The target is replication initiation protein.

Target sequence: MISRKAFIDKANQEGFSFNIQIPWWTYNNFKSLVWRKRLSEEQLYQIFLLLCREVEDRQMQAVADKRKYQTGFYVAVCNGREFRFEFAFKKNQELRVYNLFETVNGRKKLTLMDLLDYIMD

Starting binder: GKKEIIINMFAPASASEATKQAVVDEAKEIAENARRRFKNVTITIILTIADGKTEIVTIDTTKED

Every structure and binding outcome here is a computed prediction, not a measurement.

## Position 4

Does E4D compromise recognition of the target? No, predicted recognition is essentially unaffected. This residue in the binder's first strand hydrogen-bonds to the target's R67 and Y69, backbone to backbone, and rests against K68. The shorter aspartate does the same. The starting design remains the current lead.

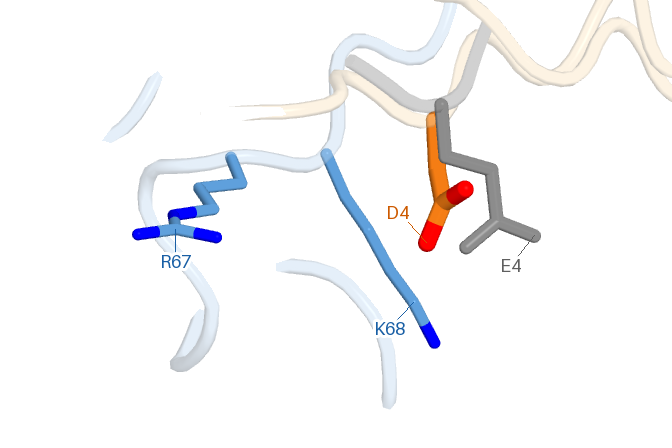
E4D beside the target's R67 and K68, with the old side chain gray, the new one orange and target residues blue. Here and below, any dashes link polar atoms that lie close in one sampled model; the text goes by what most predictions agree on, which may be fewer bonds.

## Positions 8, 16 and 38

Do N8G, S16F and F38L push affinity up or down? Far down, by prediction. This candidate has no reliable bound arrangement, so its contacts cannot be read. In the current lead, N8 pairs with the target's strand at T71 and F73, S16 hydrogen-bonds to target E82, and F38 lies against target M113 and L116. Glycine weakens strands, phenylalanine lacks serine's hydroxyl and leucine covers less surface, so any could contribute.

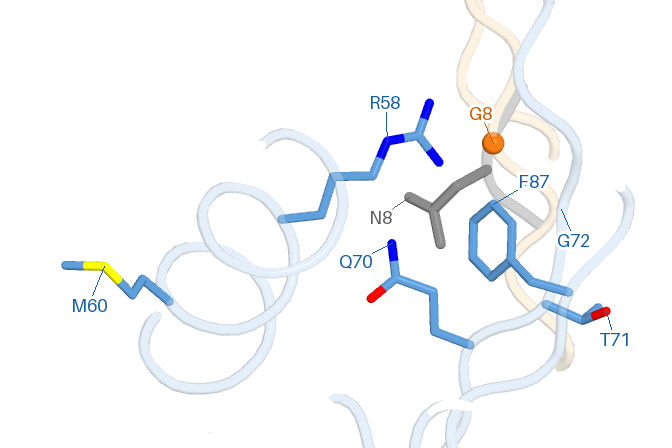
N8G with the target's R58, M60, Q70, T71, G72 and F87.

## Position 48

Does T48V reduce binding to the target? No, it increases predicted binding. The threonine, in the binder's second strand, only grazes target R58. Valine packs against it, plausibly because a methyl suits arginine's hydrocarbon stem better than a hydroxyl does. The binder's T54 also gains a hydrogen bond to R58, and its I7 meets target L112. This candidate becomes the current lead.

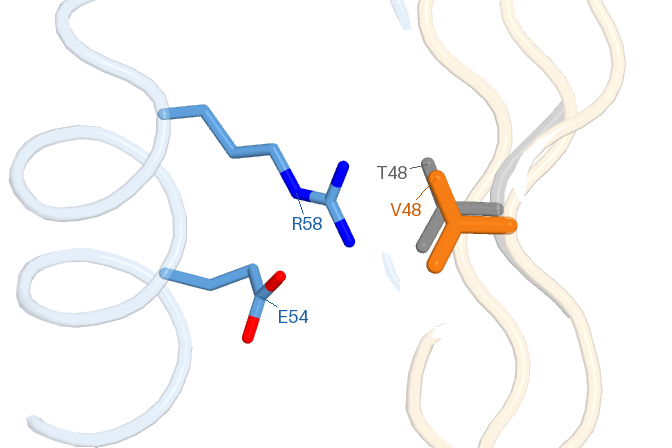
T48V near the target's E54 and R58.

## Position 48 again

Would V48P tighten or loosen the grip? It loosens the modelled grip greatly. Proline makes no lasting contact with the target, and the bond from binder T54 to target R58 disappears. Lacking a backbone NH, proline probably disturbs the strand. Valine stays.

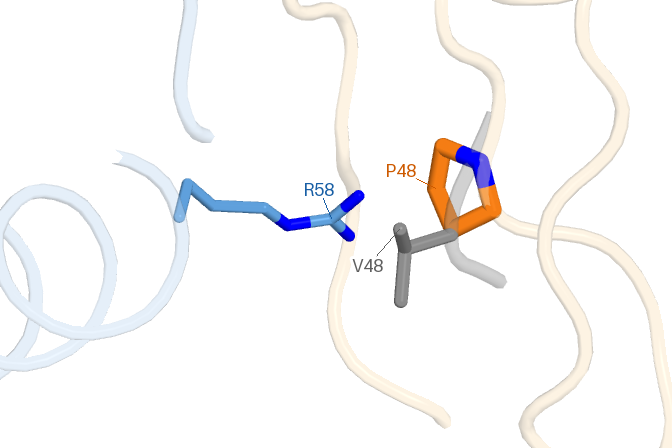
V48P beside the target's R58.

## Positions 9, 14 and 52

Do M9A, S14F and G52E weaken the binder's hold? Yes, the predicted hold is much weaker. In the first strand, A9 still touches target F73, though with less side chain to offer. In the loops, F14 settles against target V77, while E52 loses glycine's faint contact with target R58. The binder's F10 also comes away from target E54 and F87. No single mutation can be blamed, and none is kept.

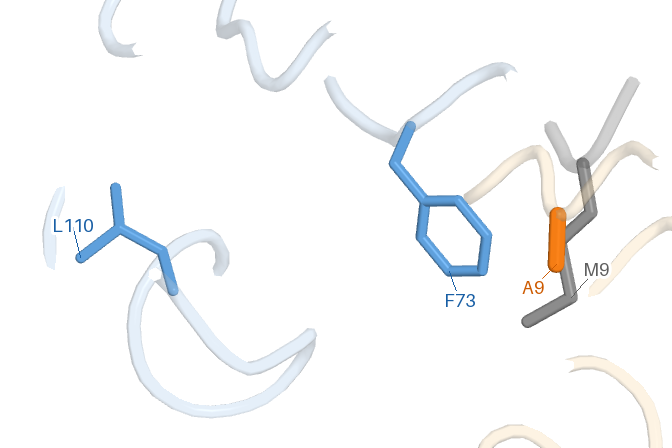
M9A with the target's F73 and L110.

## Positions 4, 48 and 51

Do E4D, V48P and D51S make a better, worse or equivalent binder? A worse one, in the model. D4 keeps its backbone bonds but loses the current lead's salt bridge to target K68. Loop position 51 stays off the interface. P48 does touch target R58 this time, yet binder T54 again loses its bond to that arginine. Proline is the natural suspect, given its showing alone.

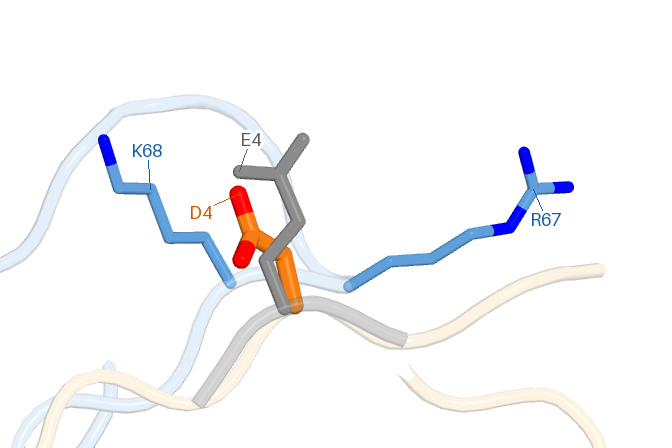
E4D beside the target's R67 and K68.

## Position 33

Does N33E compromise recognition? No, computed recognition is about the same. Neither side chain makes steady contact with the target from this spot on the binder's helix, which may be why the added charge is tolerated. The current lead stands.

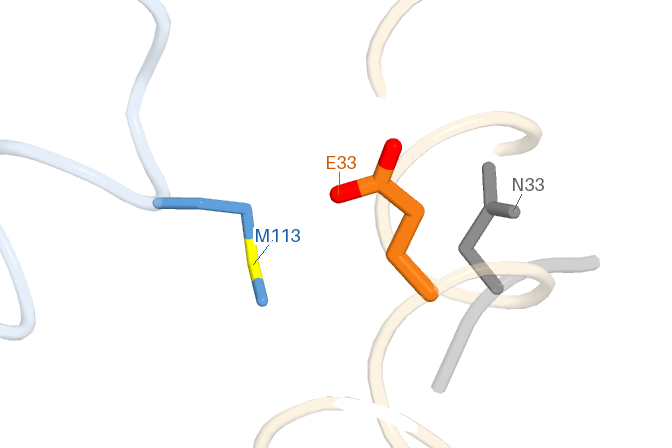
N33E near the target's M113.

## Position 37

Does R37E move affinity up or down? Down, the prediction says. Arginine reaches from the binder's helix to lie against target M113, and the shorter, oppositely charged glutamate loses that contact. Farther away, binder F10 leaves target F87 and binder T54 loses its bond to target R58, suggesting a shift across the interface. Arginine stays.

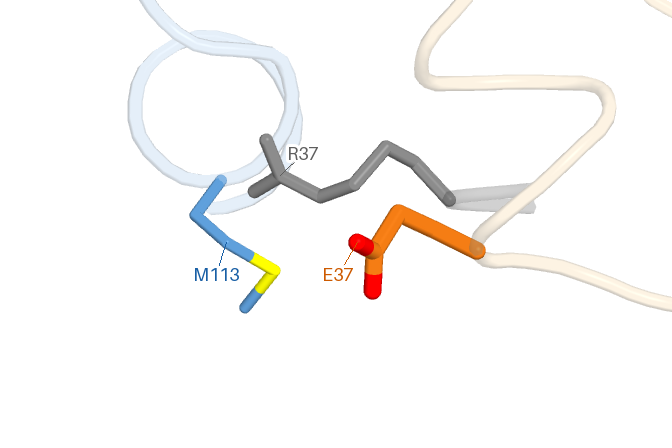
R37E beside the target's M113.

## Positions 3, 8 and 12

Do K3R, N8R and P12S reduce binding? Yes, predicted binding falls sharply. R3 keeps target Y69 but loses M120. R8 retains the strand pairing and trades contact with target M60 for hydrogen bonds to R58 and Q59. In the following loop, S12 swaps packing on target V75 for a backbone bond to it. Meanwhile, binder F10 loses target E54 and F87, and binder V48 leaves R58. The new hydrogen bonds apparently fail to repay the lost packing, and the candidate is dropped.

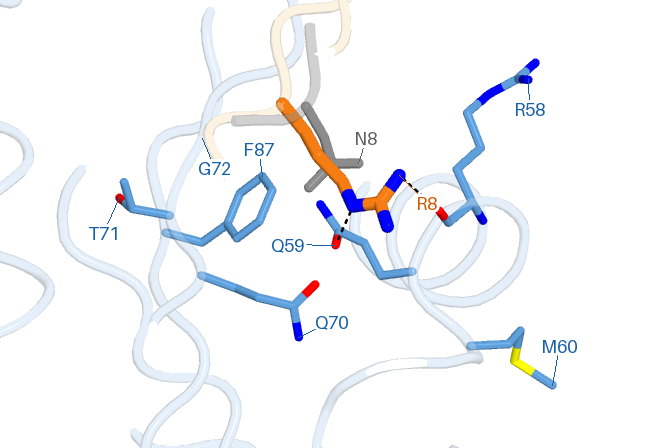
N8R among the target's R58, Q59, M60, Q70, T71, G72 and F87.

## Position 7

Would I7E tighten or loosen the grip? Likely neither, according to the model. Isoleucine in the first strand touches target L112. Glutamate keeps that contact and adds T71, perhaps packing with its methylene groups while its charge stays exposed. The current lead is unchanged.

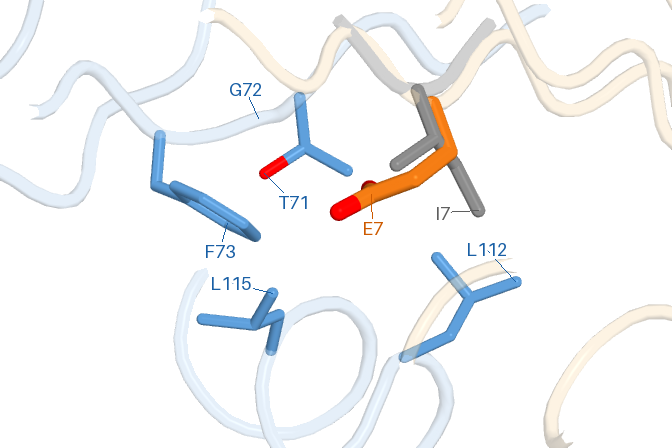
I7E with the target's T71, G72, F73, L112 and L115.

## Position 37 again

Does R37M reduce how well the binder holds on? Yes, the computed hold drops steeply. Methionine lands on target L112 instead of M113, the neighboring binder F38 loses M113 too, and binder F10 leaves target F87. Both replacements for R37 give up M113, so arginine's reach may matter, though the contacts don't explain why methionine fares so poorly. It is not kept.

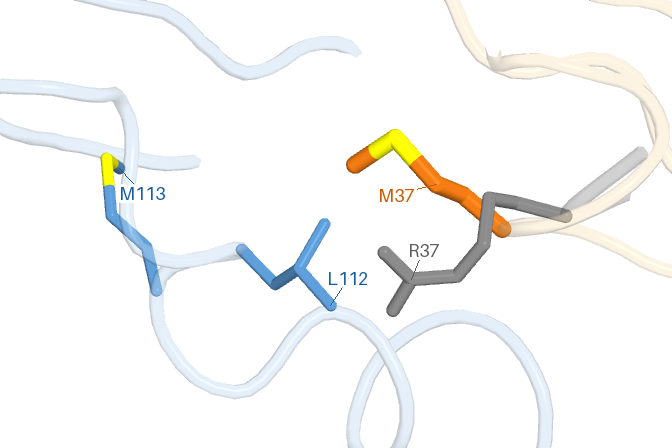
R37M with the target's L112 and M113.

## Positions 2, 5 and 55

Is the binder better, worse or equivalent with K2H, I5L and E55I? It is predicted to be better. In the first strand, I5 touches target L116, whereas L5 spans Y69, L116 and M120, a greasy patch that leucine's shape seems to suit. H2 only brushes target R67, as lysine did, and position 55 in the third strand stays clear of the target. Leucine offers the most visible explanation, but it is not tested alone. All three mutations enter the current lead.

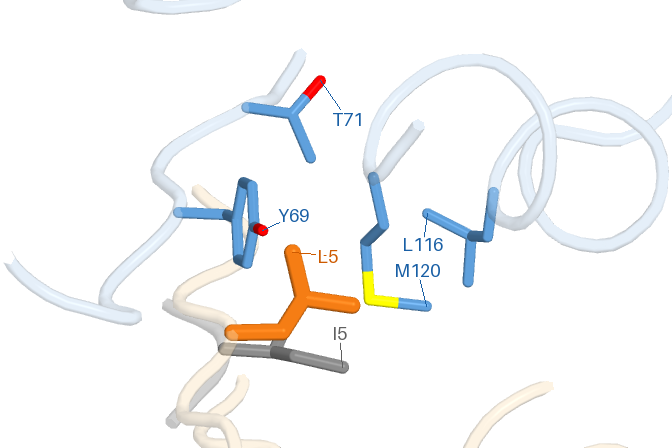
I5L against the target's Y69, T71, L116 and M120.

## Position 10

Does F10V compromise recognition? Yes, predicted recognition suffers. From the first strand, the phenylalanine ring contacts the target's E54, R58, M60, Y74 and F87. Valine preserves the backbone bonds to target F73 and V75 but packs only against Y74, so it is probably too small for this pocket. Phenylalanine stays.

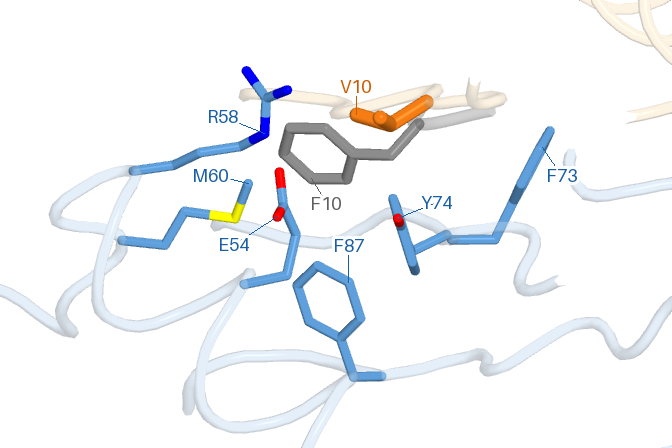
F10V among the target's E54, R58, M60, F73, Y74 and F87.

## Positions 4, 33 and 43

Do E4D, N33E and I43V push affinity up or down? Well down, in the prediction. D4 keeps its backbone bond to target Y69 but loses R67 and K68. E33 gives up a faint contact with target M113, and binder E26 loses a hydrogen bond to target L112. Position 43, in the second strand, has no steady target contact either way. E4D and N33E were each neutral in earlier leads, so I43V or the combination may be responsible. None is kept.

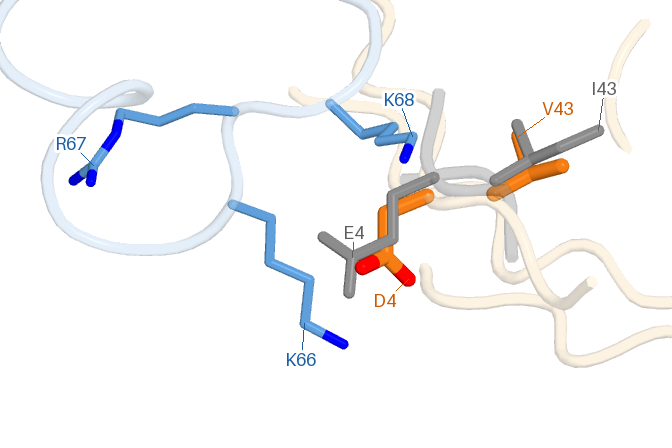
E4D and I43V, shown with the target's K66, R67 and K68.

## Position 19

Does T19K reduce binding? Yes, predicted binding drops heavily. Threonine on the binder's helix nestles against target V75 and hydrogen-bonds to target E82. Lysine might seem a good partner for that glutamate, but the model finds no dependable way to dock this candidate. The long side chain may simply not fit. Threonine stays.

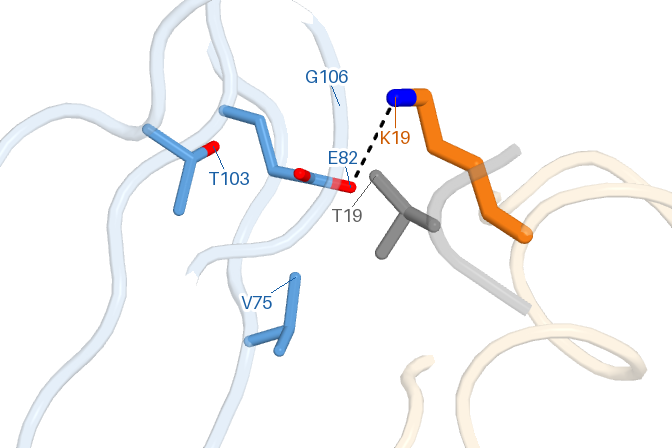
T19K with the target's V75, E82, T103 and G106.

## Positions 5, 33 and 53

Would L5V, N33E and K53P tighten or loosen the grip? They are expected to loosen it. V5 keeps target L116 but loses Y69 and M120, and binder K3 also leaves Y69. E33 now packs against target M113, while loop position 53 remains off the interface. The shrunken contact at position 5 fits the case for leucine, though the other mutations could contribute. The current lead stands.

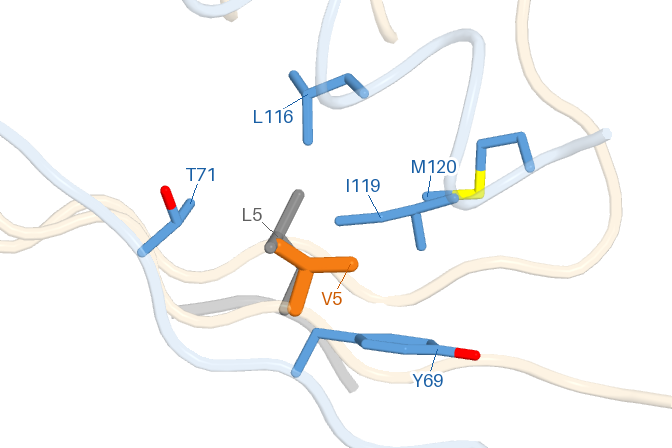
L5V with the target's Y69, T71, L116, I119 and M120.

## What the predictions favor

The best design overall carries K2H, I5L, T48V and E55I, and is predicted to bind better than the starting design, with a confidently modelled interface.

Final binder: GHKELIINMFAPASASEATKQAVVDEAKEIAENARRRFKNVTITIILVIADGKTIIVTIDTTKED

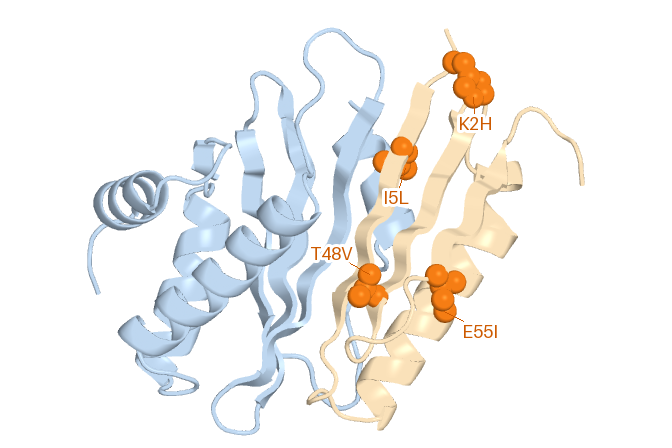
The final complex, with the target pale blue, the binder pale orange and the side chains that differ from the start as orange spheres.

The predictions favor a binder whose first strand pairs, through the backbone of positions 4, 6, 8 and 10, with the target's stretch from R67 to V75. That strand does best with a large aromatic at 10, reaching target Y74 and F87, and apparently with leucine at 5, covering target Y69, L116 and M120.

Around it, the models prefer valine at binder position 48 against target R58, a compact hydrogen-bonding threonine at 19 beside target E82, and arginine at 37 along target M113. The binder's S16 at target E82, E26 at target R84 and F38 at target M113 and L116 also support the modelled interface, though none is tested alone.

Binder positions 4, 7 and 33 each tolerate an acidic substitution singly, which does not guarantee tolerance in combination. The predictions argue against proline at 48, shrinking the ring at 10, lysine at 19, and glutamate or methionine at 37.